# Side-chain changes in a minibinder against a TetR-family regulator

The target is a TetR-family transcriptional regulator from Enterobacterales.

Target sequence: MMSPSHDAAHDGKDTQHRILEAALEVILDHGVRGATYRKIAQQAGLSPGTLTYRYSSIELLLNNAFVYMVDGISQAFRVRLKQAKDIDSAREAVVDLICGDIWATPRHLTLSFELYALASRKEEYRLILQEWMTRSRKSLHLHFNIATACSLDAMIEGYTIHNYLNDDAVSREDILNTVIKLTS

Starting minibinder: MSFEEFLERALERNPDFRRYYEELYRRFGDSFYGDIEYFFNWSKDWNTEEQTESYLTRYQRALIKSLQ

This is the structural model for those sequences.
């Protein structure tokens, strides 16, 4: 098996990230169905040939774009939860994941809805969601047992979606009270 | 461990992984090698080698199915 040269590997990763970020922006603006090599190349400031060379199908490109998004969010979750040093600060970290802008932004939620729609029909996207849940639960498990981590993961998703969709968001204080009940 | 080491081991010891990989590499070439490497790096910091191999075997199977 051939390995890339050192210089090619560095340039390849930078270009890869530019393409994947551009793909997410195109999905955000046009939906998955509107994502084409041409639009993504324009967004990235690259030739379409650069994209087709690196990704021989649009399906591989889009799948990798969602992996890229999930990787970034999973790392941000872990960073925030690692900052907590006791149960009270761990509870505050969970509330920050719901109420803050670590992942709970309109951009991220719109992209997540696209991913959920793909995953409902395609196993290669369902696998991304399964790994995302695994990573979230492992990060929560730094502070909470597995059963509690699973409950918290579901609650984080539910409150985040509800507060995005509703004008009357559940307050930080009410969310913290629920977190305390689940972690007692 | 490196991706090259992981891939050599998976190809040698896992007939399903090898069969799927060979089919996908024949079709997509270096693009697929890069795809699997990306997923390996995505998984290795969170999962064991066995879990990563299982995930990638399932991913490859799902990808083959989606192309039919």
């Amino acid at each position: 098996m051939m390995s890339p040269s050192h210089d090619a590997a560095h340039d390849g990763k930078d270009t890869q990230h530019r393409i994947l970020e551009a793909a997410l922006e195109v999905i955000l603006d046009h939906g998955v169905r509107g994502a084409t090599y041409r639009k993504i190349a324009q967004q990235a400031g690259l030739s379409p040939g650069t994209l087709t060379y690196r990704y021989s199908s649009i399906e591989l490109l889009l799948n990798n774009a969602f992996v890229y998004m999930v990787d970034g969010i999973s790392q941000a979750f872990r960073v925030r939860l690692k900052q907590a040093k006791d149960i009270d600060s761990a509870r505050e970290a969970v509330v920050d994941l719901i109420c803050g802008d670590i992942w709970a932004t309109p951009r991220h939620l719109t992209l997540s809805f696209e991913l959920y729609a793909l995953a409902s029909r395609k196993e290669e996207y369902r696998l991304i969601l399964q790994e995302w849940m695994t990573r979230s639960r492992k990060s929560l498990h730094l502070h909470f047992n597995i059963a509690t981590a699973c409950s918290l993961d579901a609650m984080i998703e539910g409150y985040t979606i509800h507060n995005y969709l509703n004008d009357d968001a559940v307050s930080r204080e009410d969310i913290l009270n629920t977190v305390i009940k689940l972690t007692s | 461990m490196s991706f090259e080491e992981f891939l050599e081991r998976a190809l040698e010891r896992n007939p399903d992984f090898r069969r799927y990989y060979e089919e996908l590499y024949r079709r997509f070439g270096d693009s697929f090698y890069g795809d699997i490497e990306y997923f390996f790096n995505w998984s290795k910091d969170w999962n064991t080698e066995e879990q990563t191999e299982s995930y990638l075997t399932r991913y490859q199977r799902a990808l083959i199915k989606s192309l039919q």

Every structure and every effect on binding described here comes from computation, not from experiment.

## Helix 3, helix 4 and the loop between them

The first candidate changes the binder's alanine 62 to methionine. This alanine, in helix 4, rests against the target's Glu123 and Glu124. Next to the starting design, the variant is predicted to bind worse, so the start remains the current lead. The model cannot place the variant reliably, which leaves crowding by the longer side chain as only a guess.

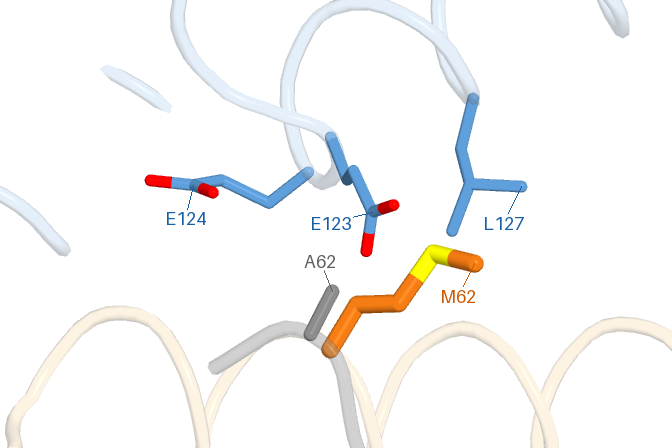
Alanine 62 to methionine, with the old side chain in gray, the new one in orange, and target residues Glu123, Glu124 and Leu127 in blue. In every panel, a dashed line is a polar contact in that particular model; some don't hold up in repeat predictions, and the text doesn't count them.

In the binder's loop, Trp46 lies against the target's Ser74, Arg78 and Arg135 and makes a backbone hydrogen bond to Lys138. Changing tryptophan 46 to tyrosine is a probable impairment, by prediction, and tryptophan stays. Tyrosine keeps most of these partners but loses Ser74. Elsewhere, binder Phe39 leaves target Val67, and binder Asn47 loses its hydrogen bond to Lys138. The larger ring may help seat this whole stretch.

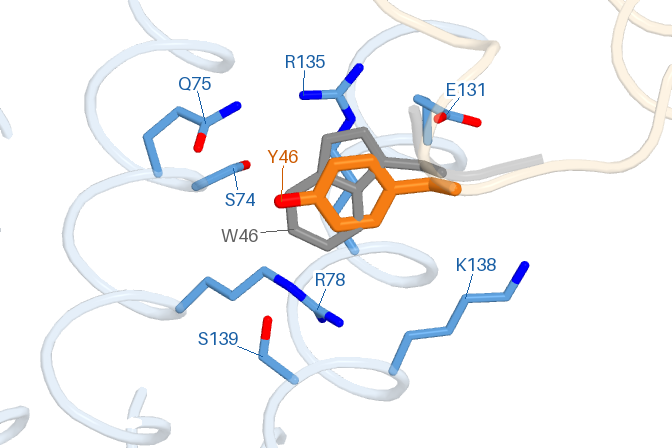
Tryptophan 46 to tyrosine, with target residues including Ser74, Arg78, Arg135 and Lys138.

The next candidate changes phenylalanine 39 to leucine in helix 3, where the ring touches the target's Val67. The model expects binding to rise sharply, and this becomes the current lead. Leucine touches the same valine, so the contacts alone do not explain the gain. A smaller, branched hydrophobic group may fit the space more comfortably.

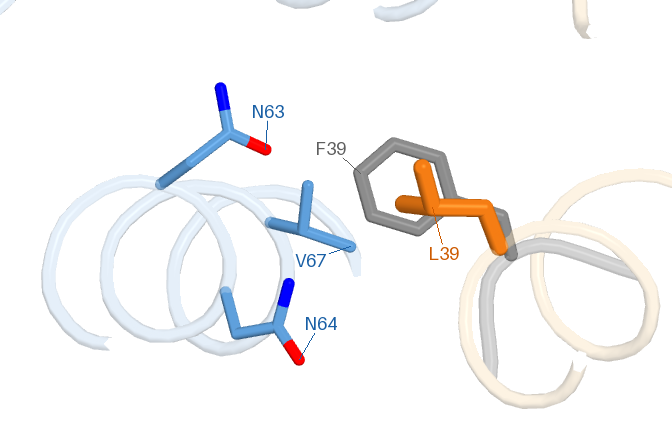
Phenylalanine 39 to leucine, beside target Asn63, Asn64 and Val67.

With Leu39 in place, a candidate changes alanine 62 to methionine, again where alanine meets target Glu123 and Glu124. If tested, it is expected to finish far behind the current lead, and it is dropped. Methionine touches Glu123 and Leu127 on the target. Farther away, binder Phe28 shifts from target Leu60 to Ser56, and binder Ser31 loses its hydrogen bonds to the target backbone at Arg54 and Ser56. Extra bulk here probably levers the binder out of position.

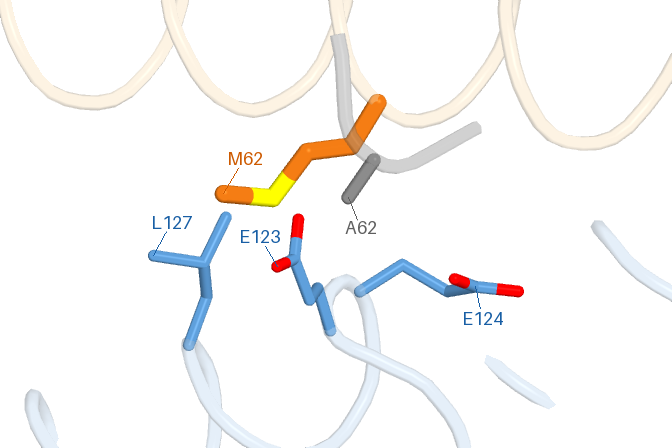
Alanine 62 to methionine, near target Glu123, Glu124 and Leu127.

Back at the contact with target Val67, the next change is leucine 39 to alanine. Compared with the current lead, this variant binds worse in the model, so leucine stays. Alanine makes no lasting contact with the target. Together with the phenylalanine result, this suggests that the site prefers a medium-sized hydrophobic group.

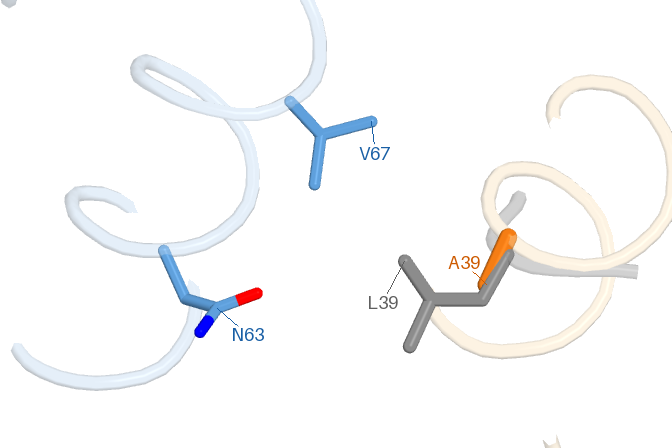
Leucine 39 to alanine, with target Asn63 and Val67.

Changing alanine 62 to arginine puts a positive charge where the methyl group meets the target's acidic Glu123 and Glu124. The prediction is a probable large impairment, and alanine is kept. No reliable bound arrangement emerges. As with methionine, size is the likely problem, even with a complementary charge.

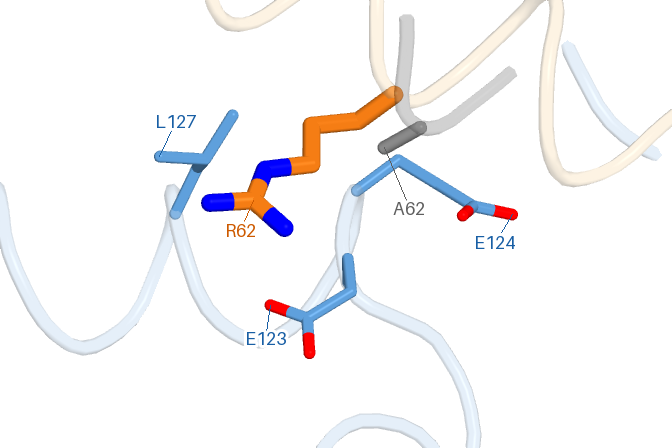
Alanine 62 to arginine, with target Glu123, Glu124 and Leu127.

Also in helix 4, the binder's Tyr55 leans on target Leu127. For tyrosine 55 to threonine, the model expects binding to hold, and the current lead is unchanged. Threonine only grazes Leu127, while binder Ser66 gains a hydrogen bond to target Glu124. Either the ring contributes little or the new bond offsets its loss.

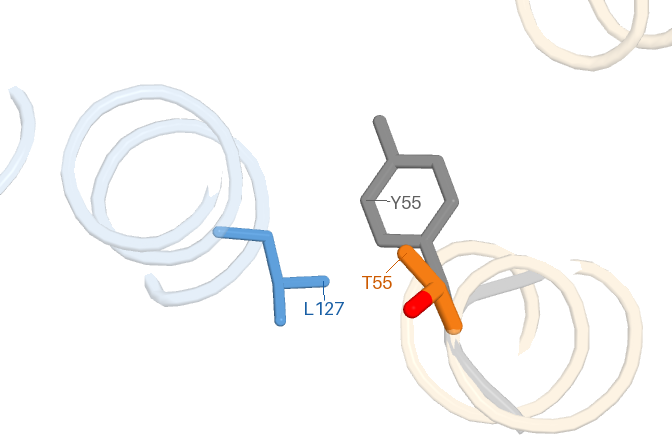
Tyrosine 55 to threonine, beside target Leu127.

## The end of helix 3

The binder's Trp42 touches target Val67, Val70, Asp71, Ile128, Glu131 and Arg135, with a backbone hydrogen bond to Arg135. If tryptophan 42 to phenylalanine is tested, it is predicted to come out ahead, so it joins Leu39 in the current lead. Phenylalanine keeps all of these contacts except Ile128, and binder Tyr38 gains contact with target Tyr68. The smaller ring may let the helix settle while still covering the valines.

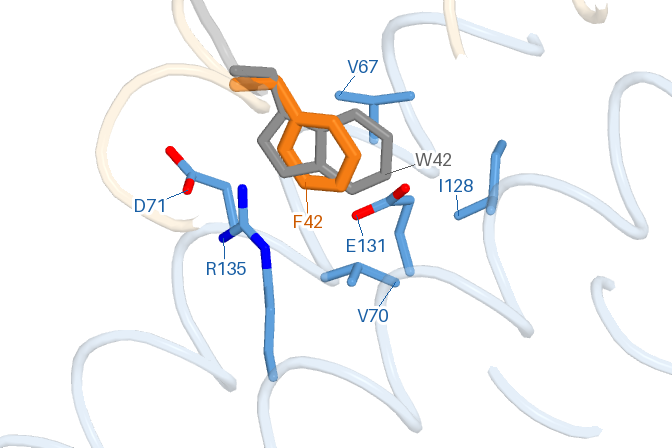
Tryptophan 42 to phenylalanine, among target Val67, Val70, Asp71, Ile128, Glu131 and Arg135.

One position along, a candidate changes serine 43 to leucine. The serine only brushes target Arg135. Next to the current lead, the variant is predicted to bind better, and it is carried forward. Leucine lies against target Glu131, and binder Arg58 gains a salt bridge to target Glu123. In exchange, binder Tyr38 and Trp46 lose touch with target Tyr68 and Ser74 respectively, and binder Asn47 loses its hydrogen bond to target Lys138. Even glutamate has a nonpolar stem, and covering it may contribute to the gain.

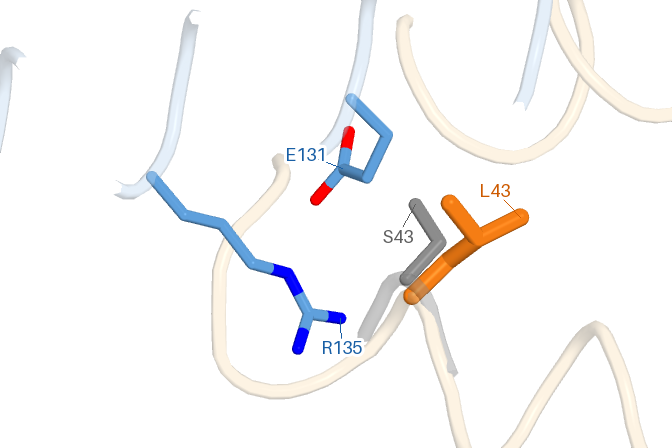
Serine 43 to leucine, with target Glu131 and Arg135.

## Helices 2 and 4

Near the end of helix 4, the binder's Ser66 scarcely reaches target Glu124. Serine 66 to glutamine is computed to be a probable wash and is not kept. Glutamine does form a hydrogen bond to Glu124, but such a bond may do little more than replace bonds to water.

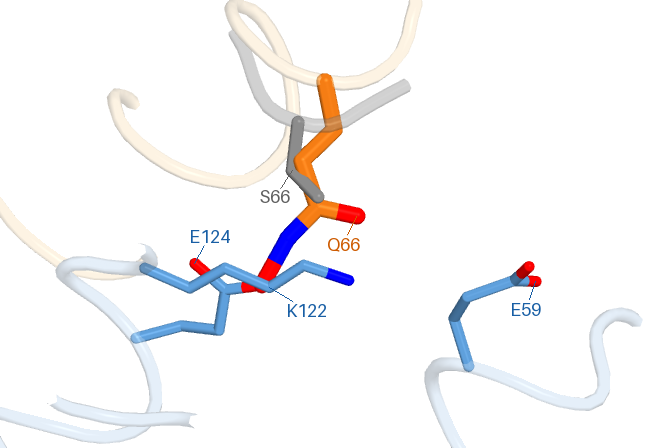
Serine 66 to glutamine, with target Glu59, Lys122 and Glu124.

In helix 2, the binder's Tyr25 touches Met2 at the target's N-terminus. For tyrosine 25 to isoleucine, the model expects binding to stay level, and tyrosine remains. Isoleucine has no persistent target contact, which suggests that the ring's contact with this possibly mobile tail is worth little.

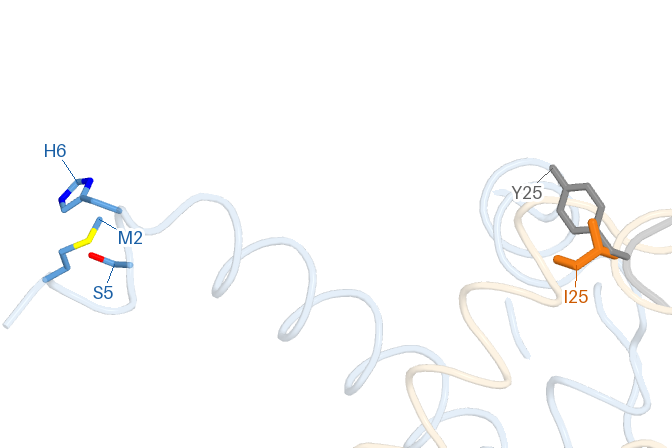
Tyrosine 25 to isoleucine, near target Met2, Ser5 and His6.

Another candidate changes tyrosine 59 to phenylalanine in helix 4, where the ring meets target Glu124. If tested, it is expected to tie with the current lead, which stands. Phenylalanine keeps Glu124 and adds target Leu60 and Asn63. Binder Phe32 and Asp35 gain contact with target Leu60 and Tyr55 respectively, while binder Ser31 no longer nestles against target Ser56. The hydroxyl seems dispensable, and added contacts need not strengthen predicted binding.

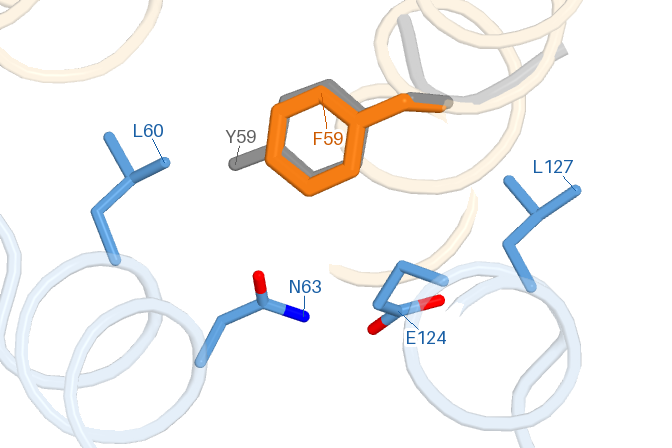
Tyrosine 59 to phenylalanine, with target Leu60, Asn63, Glu124 and Leu127.

A turn further along, leucine 63 to methionine alters a side chain that rests on target Leu60. The variant is predicted to bind as well as the current lead, and leucine is retained. Methionine touches Leu60 too, so either hydrophobic group appears to serve.

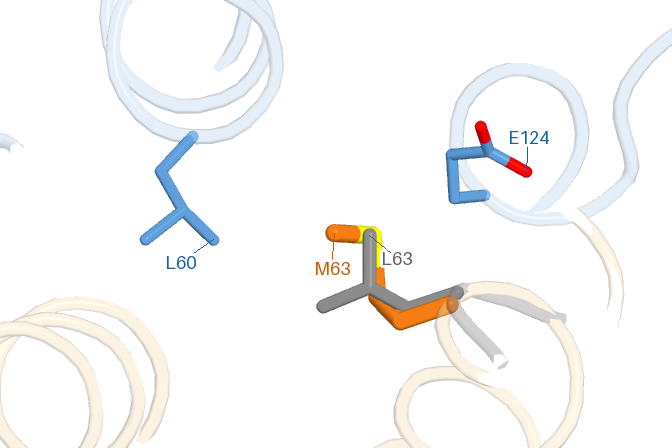
Leucine 63 to methionine, beside target Leu60 and Glu124.

The binder's Arg61, also in helix 4, forms a salt bridge with target Glu123. Arginine 61 to alanine probably makes no difference, according to the model, and is not adopted. Alanine has no stable partner on the target, and binder Phe28 loses contact with target Ser57. The bridge may barely repay the cost of taking its charges out of water.

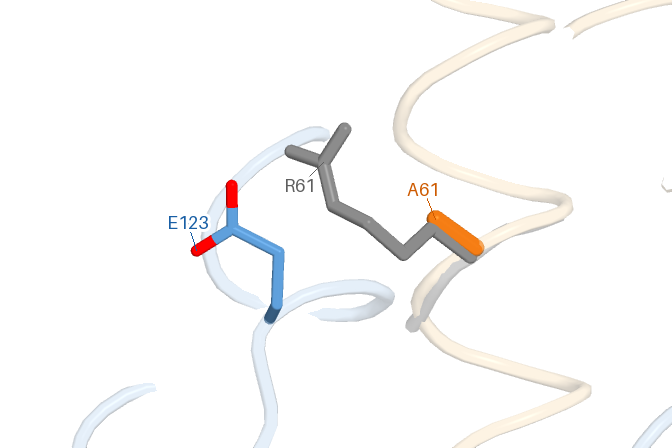
Arginine 61 to alanine, with target Glu123.

Returning to helix 2 and its contact with target Met2, a candidate changes tyrosine 25 to arginine. The model expects binding to hold, and the current lead stays. Like isoleucine, arginine finds no lasting contact. Such different side chains faring alike suggests that this position contributes little.

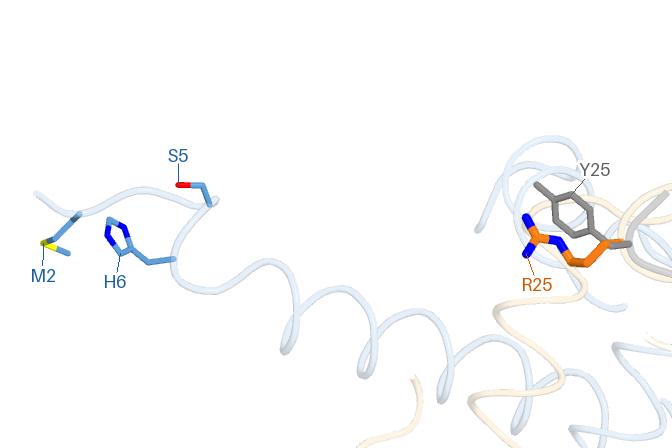
Tyrosine 25 to arginine, near target Met2, Ser5 and His6.

Serine 66 to asparagine revisits the faint contact between helix 4 and target Glu124. In a test, this candidate is predicted to finish level with the current lead, so serine remains. Asparagine hydrogen-bonds to Glu124 as glutamine does, and competition from water may again cancel the benefit.

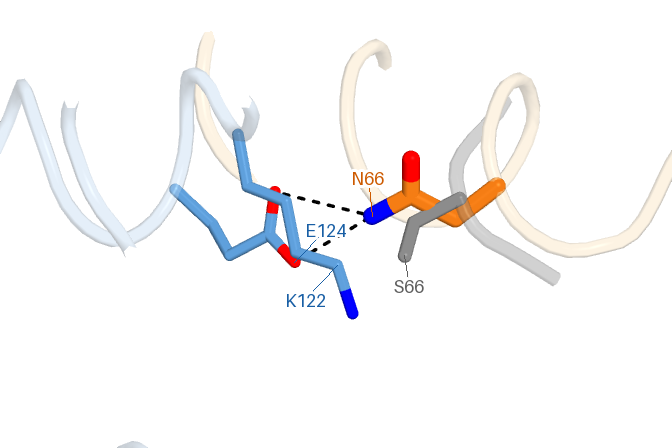
Serine 66 to asparagine, with target Lys122 and Glu124.

## The patch around the target's Val67 and Asp71

In helix 3, the binder's Phe42 touches target Val67, Val70, Asp71, Glu131 and Arg135. With phenylalanine 42 changed to arginine, the variant is predicted to bind worse than the current lead and is set aside. Arginine forms a salt bridge with Asp71 and keeps Val67 and the backbone hydrogen bond, but no longer presses against Val70, Glu131 or Arg135. Binder Trp46 trades its packing against target Lys138 for Ser74. The charge pair apparently cannot replace the ring's broad nonpolar coverage.

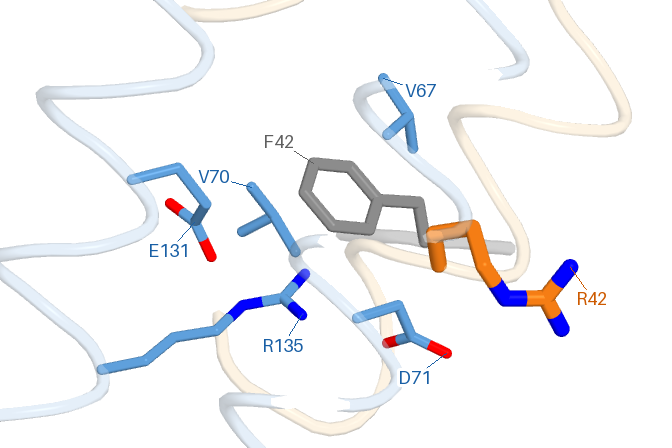
Phenylalanine 42 to arginine, among target Val67, Val70, Asp71, Glu131 and Arg135.

## The whole interface

The best design combines phenylalanine 39 to leucine, tryptophan 42 to phenylalanine and serine 43 to leucine. It is predicted to bind far better than the start, with a confidently modelled interface.

Final sequence: MSFEEFLERALERNPDFRRYYEELYRRFGDSFYGDIEYLFNFLKDWNTEEQTESYLTRYQRALIKSLQ

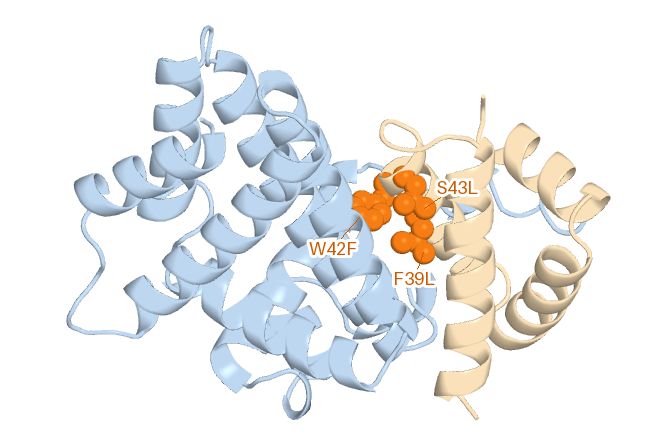
The final complex, with the target in pale blue, the binder in pale orange, and side chains that differ from the start as orange spheres.

The predictions favor a helix 3 with well-sized hydrophobic side chains: leucine at 39 against target Val67, phenylalanine at 42 across Val67 and Val70, and leucine at 43 along Glu131. They also favor the binder's large Trp46 beside target Arg78 and Arg135, and its small Ala62 against target Glu123 and Glu124. Binder positions 25, 55, 59, 61, 63 and 66 tolerate the changes tried without benefiting from them.

The choices to avoid, by the same predictions, are long side chains at 62, alanine or phenylalanine at 39, tyrosine at 46, and arginine or tryptophan at 42. On this target, the model rewards a good fit more than an added hydrogen bond or charge.